# Mutations in a minibinder designed against glutaredoxin-related protein 5

## The starting complex

The starting design is a helical minibinder of 73 residues, modelled against mitochondrial glutaredoxin-related protein 5.

Target sequence: SGSAEQLDALVKKDKVVVFLKGTPEQPQCGFSNAVVQILRLHGVRDYAAYNVLDDPQLRQGIKDYSNWPTIPQVYLDGEFVGGCDILLQMHQNGDLVEELKKLGIRSALLDEKKDQDSK

Starting binder sequence: MITLEEIISFFTIEDFEEEFEALMPYIAEKEDDDGERGKIYEEARELFREALKKGDILKMLEVLFDIEDEIRD

This is the structural model for those sequences.
């Protein structure tokens, strides 16, 4: 499961796909943990997660596929969007809400934004 | 709610060292336009080393994120 063709199919199989050090239940590095917590905050629970610590061929393959050396990696609708820094930035500036919307996923944070507008 | 202060507690020093080591070959392999990338690399390296000595998690995050943004472009 390390060929570019296999990885292309893997990242396109689900709307949200992440590659982590560890699992969503037990992230093994701070960067992976941040990604998991951001997705949880937005209410995104139905995503595919792959633990690269269990599969060295996958770890090297996904680095080659994305041409990006670090884990975590986040894919939306089959497109590599970035890792921890990008997802945090997208969360903070509201872009993540919009990207999830394009996928048909309603962010849980939309209800909180309504409350802000009502002051 | 996820704030920058909340994620500080997620990290160990090893997390930062591993991330920095993974990024350095990408910086070193990029073509150097008039030495500008070399200056950015050396400045980032010094800022990272100083933050590491102080255990300044926020500064280490800022430096690493700046490096990642530079490589991405």
């Amino acid at each position: 499961s390390g060929s570019a063709e296999q990885l292309d199919a893997l990242v396109k199989k689900d709307k949200v796909v992440v590659f982590l050090k560890g699992t969503p239940e037990q992230p093994q590095c701070g960067f992976s943990n941040a990604v998991v917590q951001i997705l949880r905050l937005h209410g995104v629970r139905d995503y595919a997660a792959y633990n690269v610590l269990d599969d060295p061929q996958l770890r090297q393959g996904i680095k080659d596929y994305s041409n990006w050396p670090t884990i975590p990696q986040v894919y939306l609708d089959g497109e590599f969007v970035g890792g921890c820094d990008i997802l945090l930035q997208m969360h903070q500036n509201g872009d993540l809400v919009e990207e999830l919307k394009k996928l048909g996923i309603r962010s849980a944070l939309l209800d909180e934004k309504k409350d802000q507008d009502s002051k | 709610m996820i704030t920058l202060e909340e994620i500080i507690s997620f990290f160990t020093i090893e997390d930062f060292e591993e991330e920095f080591e993974a990024l350095m070959p990408y910086i070193a392999e990029k073509e150097d336009d008039d030495g500008e990338r070399g200056k950015i690399y050396e400045e980032a390296r010094e800022l990272f080393r100083e933050a590491l000595k102080k255990g300044d998690i926020l500064k280490m995050l800022e430096v690493l994120f700046d490096i990642e943004d530079e490589i991405r472009d």

Binder residues Phe11, Phe16, Glu19 and Leu61 surround target Phe31, while the binder's Ile2 and Phe10 rest on the helix that continues from it. Binder helix 2 reaches the target loop bearing Pro69 and Thr70, and helix 4 covers target Trp68 and Asp85.

All structures are computed, and binding changes reflect a prediction model's score for the interface, not measurements. Each candidate is made from, and compared with, the best design so far, called the incumbent. Mutations always refer to the binder.

## Around target Phe31 and Trp68

Candidate 1, F16D, is far inferior by the score. In binder helix 2, Phe16 lies against target Phe31, and the mutant has no reliable pose. A small, charged aspartate is probably a poor substitute in this aromatic contact.

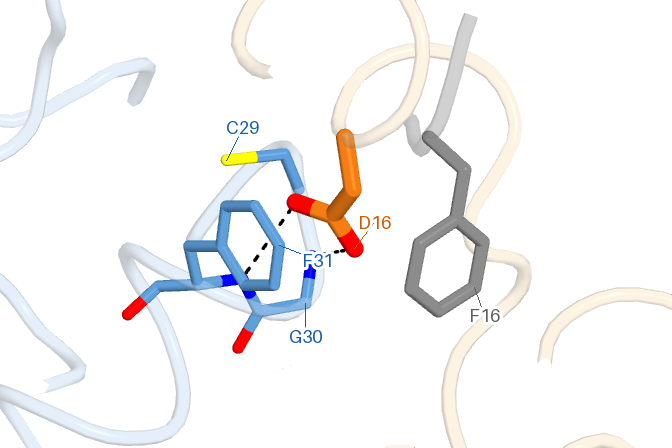
F16D near target Cys29, Gly30 and Phe31, with the old side chain in gray, the new one in orange and target residues in blue. Only one of the repeated predictions is pictured each time, with dashes for its possible hydrogen bonds; the discussion ignores those that don't recur across predictions.

Candidate 2 combines F11W with Y26Q and is expected to be a much weaker binder. The binder's loop residue Phe11 covers target Gly30 and Phe31, and Tyr26 in helix 2 meets target Pro69. The mutant cannot be placed confidently. Crowding by tryptophan or loss of the tyrosine ring could be responsible.

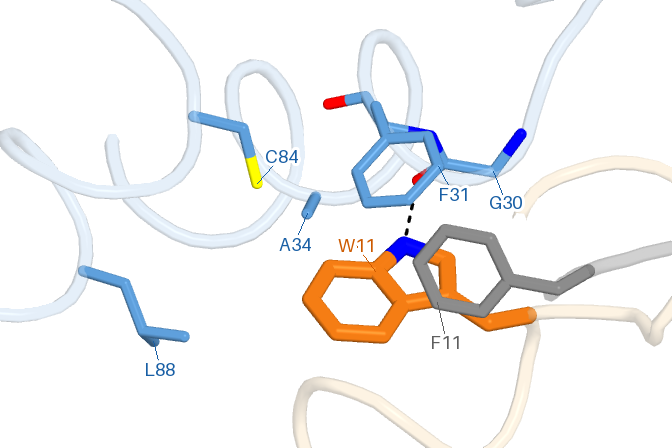
F11W near target Gly30, Phe31 and Ala34.

Candidate 3, carrying Y26V and R72Y, is inferior by the score. Valine preserves the contact with target Pro69. In binder helix 4, Arg72 touches target Trp68 and Ile86 and forms a salt bridge with Asp85, whereas tyrosine keeps only Trp68. The lost bridge is a plausible cause, although the two mutations are not separated.

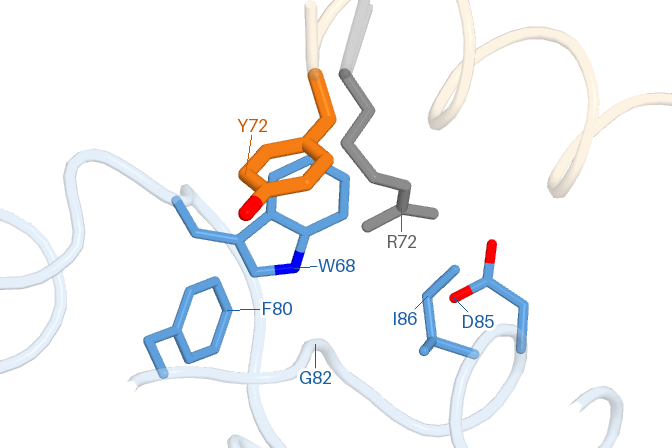
R72Y near target Trp68, Asp85 and Ile86.

R72D alone, in candidate 4, also gives a weaker predicted binder. Aspartate holds none of arginine's contacts steadily. Both replacements suggest that this position benefits from a long, positive side chain that can lie along target Trp68 and pair with Asp85.

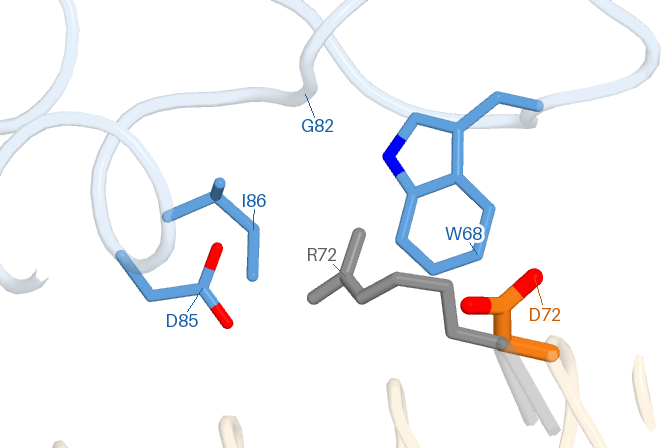
R72D near target Trp68, Asp85 and Ile86.

With F10Y and E68D, candidate 5 scores far below the incumbent. Phe10 in binder helix 1 fits against target Gly30, Asn33, Ala34 and Gln37, while Glu68 in helix 4 touches target Trp68 close to Asp85. No dependable pose remains to show whether the added hydroxyl or the shortened acid is at fault.

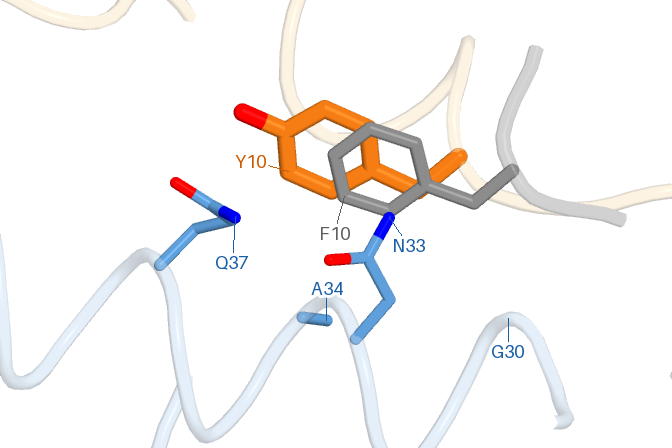
F10Y near target Gly30, Asn33, Ala34 and Gln37.

Candidate 6 introduces D15Q and is expected to bind much more weakly. Asp15 in binder helix 2 touches target Cys29 and hydrogen-bonds to the backbone of Gly30. The mutant's placement is uncertain, but the longer, neutral glutamine may be unable to reproduce that geometry.

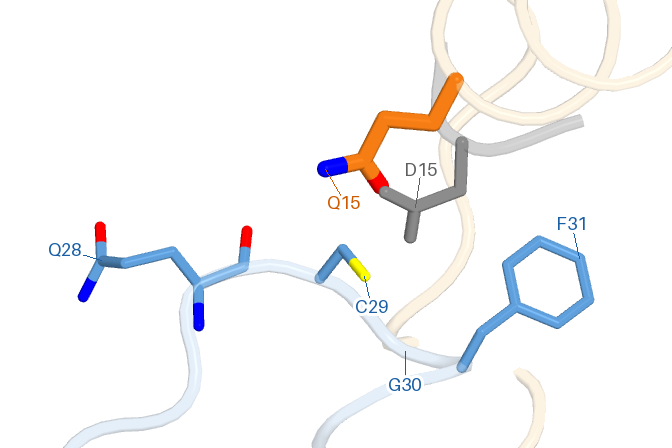
D15Q, laid onto the earlier design's pose, near target Cys29, Gly30 and Phe31.

Candidate 7, E68A, is superior by the score. Alanine retains the contact with target Trp68 and removes a negative charge from beside target Asp85, which probably relieves repulsion. E68A is carried forward in the new incumbent.

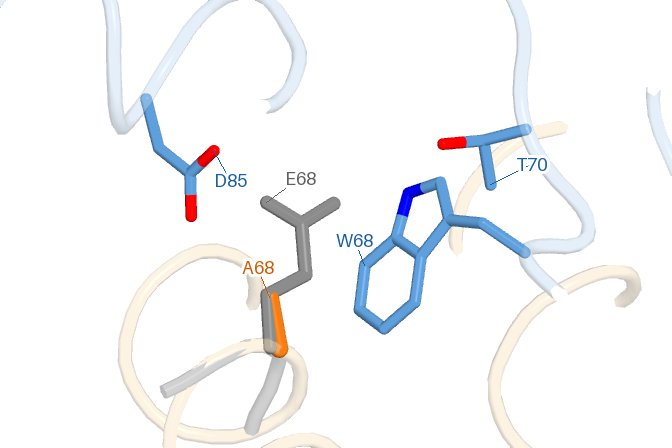
E68A near target Trp68, Thr70 and Asp85.

## Target Thr70 and its neighbors

E19L makes candidate 8 a much weaker predicted binder. In the incumbent, Glu19 of helix 2 lies against target Phe31 and Thr70 and hydrogen-bonds to the latter. Leucine cannot form that bond, and the complex is no longer confidently modelled.

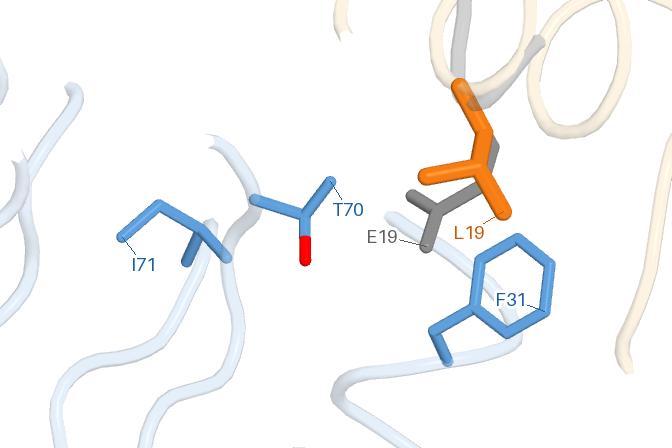
E19L near target Phe31, Thr70 and Ile71.

Candidate 9, E19S, is inferior by the score. Serine only grazes target Phe31 and Thr70, and the hydrogen bond disappears. New contacts elsewhere, including a salt bridge from binder Glu18 to target Arg59, do not compensate. Position 19 appears to need reach as well as polarity.

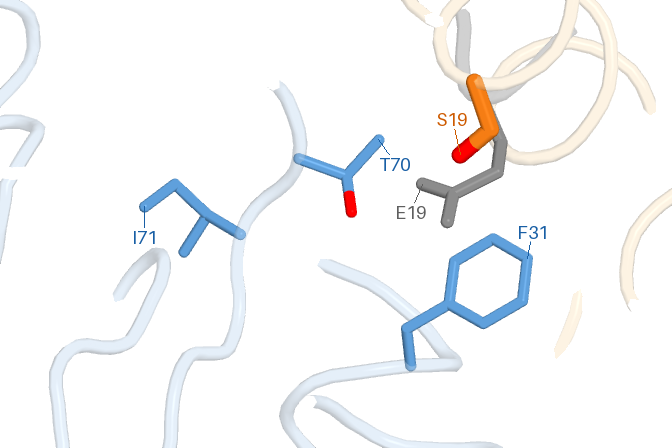
E19S near target Phe31, Thr70 and Ile71.

## The binder's amino terminus and helix 2

Candidate 10, M1S, is expected to be a stronger binder. The terminal methionine only brushes target Leu41, and serine is similarly loose against Leu41, His91 and Glu112. Such faint contacts do not explain the gain. M1S joins E68A in the incumbent.

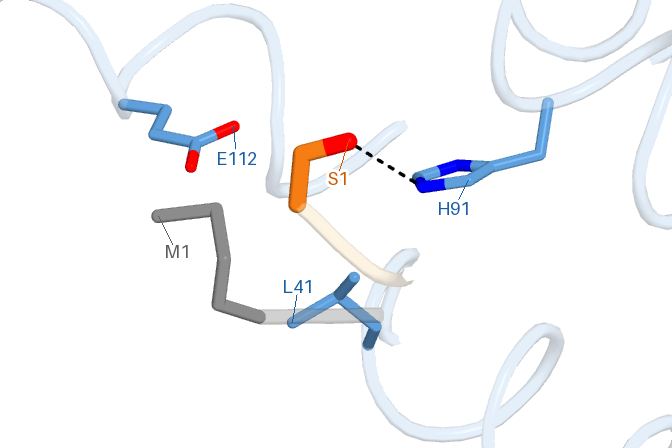
M1S near target Leu41, His91 and Glu112.

The score places candidate 11, A22D, far below the incumbent. Ala22 in binder helix 2 lightly touches target Pro69 and Thr70. Aspartate instead forms salt bridges with target Lys21, Arg59 and Lys63, and the pose shifts. Binder Phe10 loses target Ala34 and Gln37, and binder Ile2 loses Ile38. Despite some new contacts, the charge pairing seems to cost more in displaced packing than it returns.

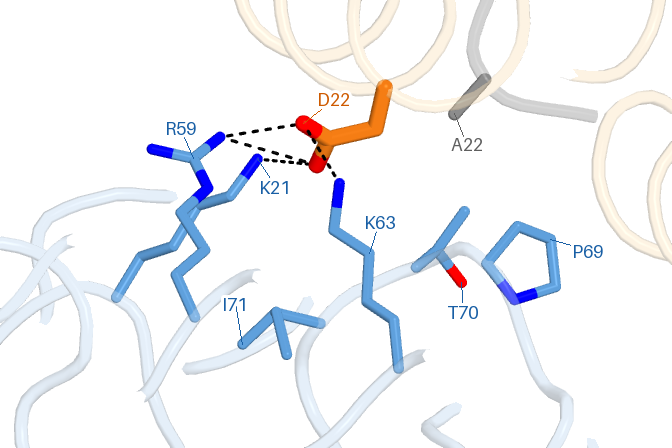
A22D near target Lys21, Arg59, Lys63, Pro69 and Thr70.

Candidate 12, I2M, leaves the score essentially unchanged and is not retained. Ile2, in the binder's terminal loop, contacts target Gln37, Ile38 and Leu41. Methionine keeps the last two, while binder Leu61 loses target Phe31. Either hydrophobic side chain seems adequate for this patch.

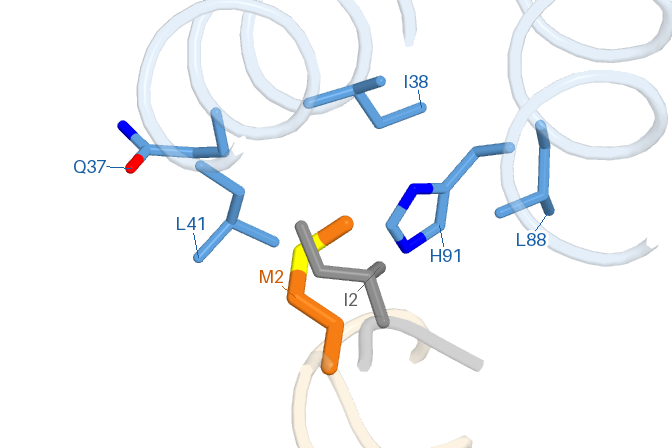
I2M near target Gln37, Ile38 and Leu41.

## Binder helix 4 and accompanying positions

Candidate 13, A68M, is level with the incumbent by the score. Methionine extends alanine's contact with target Trp68 to Asp85. Elsewhere, binder Tyr26 gains hydrogen bonds to target Asn67, and binder Leu23 leaves Trp68. Absence of negative charge thus appears to matter more than size at position 68, and alanine stays.

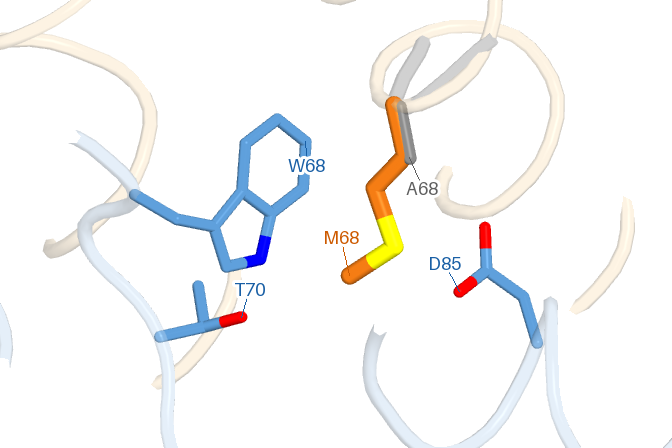
A68M near target Trp68, Thr70 and Asp85.

Pairing I2M with I57K, candidate 14 is superior by the score. Met2 here keeps all three of isoleucine's partners, target Gln37, Ile38 and Leu41. Position 57 in binder helix 4 has no persistent target contact before or after. Because I2M alone makes little difference, the gain points to I57K or the combination, for reasons the contacts do not reveal. Both mutations enter the incumbent.

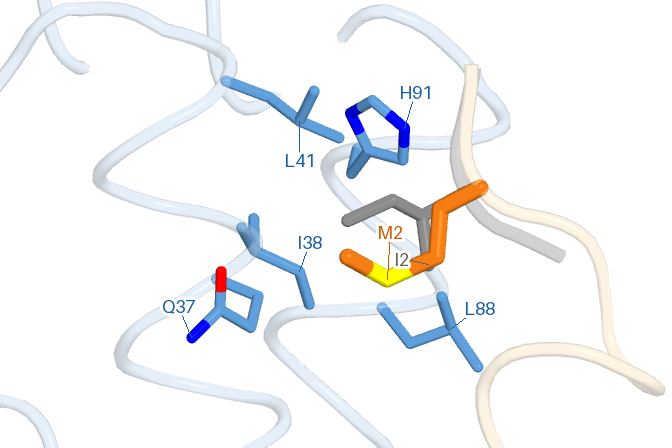
I2M near target Gln37, Ile38 and Leu41.

Candidate 15, with E19I and F65Y, is expected to be a weaker binder. Isoleucine still meets target Phe31 and Thr70 but lacks glutamate's hydrogen bond. Tyrosine, like Phe65, rests on target Asp85, and binder Leu61 loses target Phe31. The result agrees with the other replacements of Glu19, although F65Y may contribute.

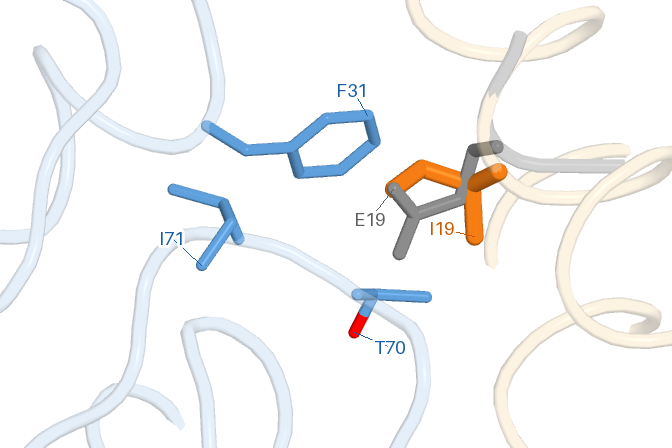
E19I near target Phe31, Thr70 and Ile71.

L64Y leaves candidate 16 far inferior by the score. Leu64 in binder helix 4 scarcely reaches target Phe31, whereas tyrosine presses against it and hydrogen-bonds to Thr70. Binder Tyr26 gains hydrogen bonds to target Asn67 and binder Leu23 loses Trp68, but these changes also accompany the neutral A68M. The contacts offer no clear cause, though the larger ring may crowd the center of the interface.

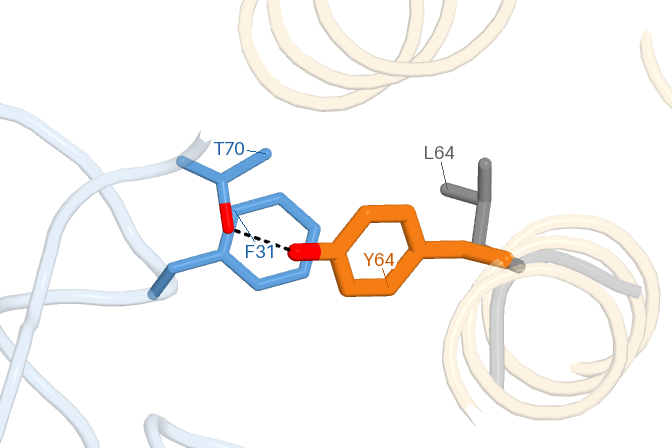
L64Y near target Phe31 and Thr70.

Candidate 17 carries L4I and F65W and is expected to bind about as well as the incumbent. In binder helix 1, Ile4 skims target Leu88, as leucine does, and also Gln92. Trp65 keeps target Asp85 and adds Leu88, while binder Glu19 loses its hydrogen bond to target Thr70. Gains and losses may cancel, and neither mutation is kept.

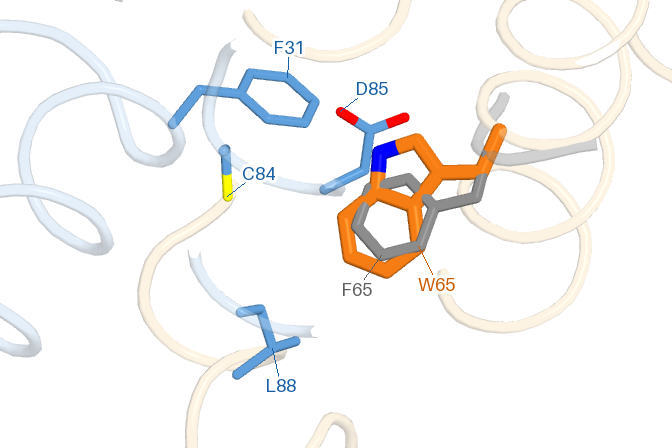
F65W near target Phe31, Asp85 and Leu88.

## The final complex

Candidate 14 is the best design overall and carries M1S, I2M, I57K and E68A. It is far superior to the starting design by the score, and its interface is predicted with confidence.

Final binder sequence: SMTLEEIISFFTIEDFEEEFEALMPYIAEKEDDDGERGKIYEEARELFREALKKGDKLKMLEVLFDIADEIRD

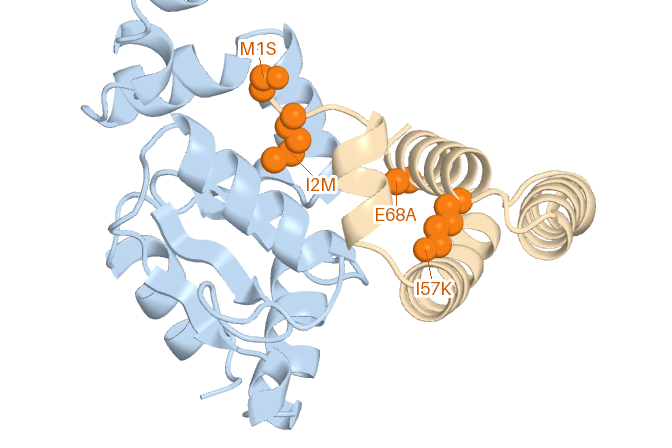
The final complex, with the target in pale blue, the binder in pale orange and side chains that differ from the start as orange spheres.

## What the target asks of a binder

The predictions favor nonpolar packing around target Gly30 and Phe31, supplied by binder Phe10, Phe11, Phe16 and Leu61. Of these, only Phe16 is tested alone. Isoleucine or methionine at binder position 2 covers target Ile38 and Leu41.

The favored polar residues on the binder are Asp15 for the backbone of target Gly30, Glu19 for Phe31 and Thr70, and Arg72 for Trp68 and Asp85. Binder position 68 does best uncharged, and an aromatic residue at 65 appears suitable. Ser1 and, less certainly, Lys57 are favored without a structural explanation.

The predictions disfavor acids at binder positions 16, 22, 68 and 72, glutamine at 15, a short or nonpolar residue at 19, and tyrosine at 64. Added salt bridges and hydrogen bonds do not ensure stronger predicted binding, particularly when they displace existing packing.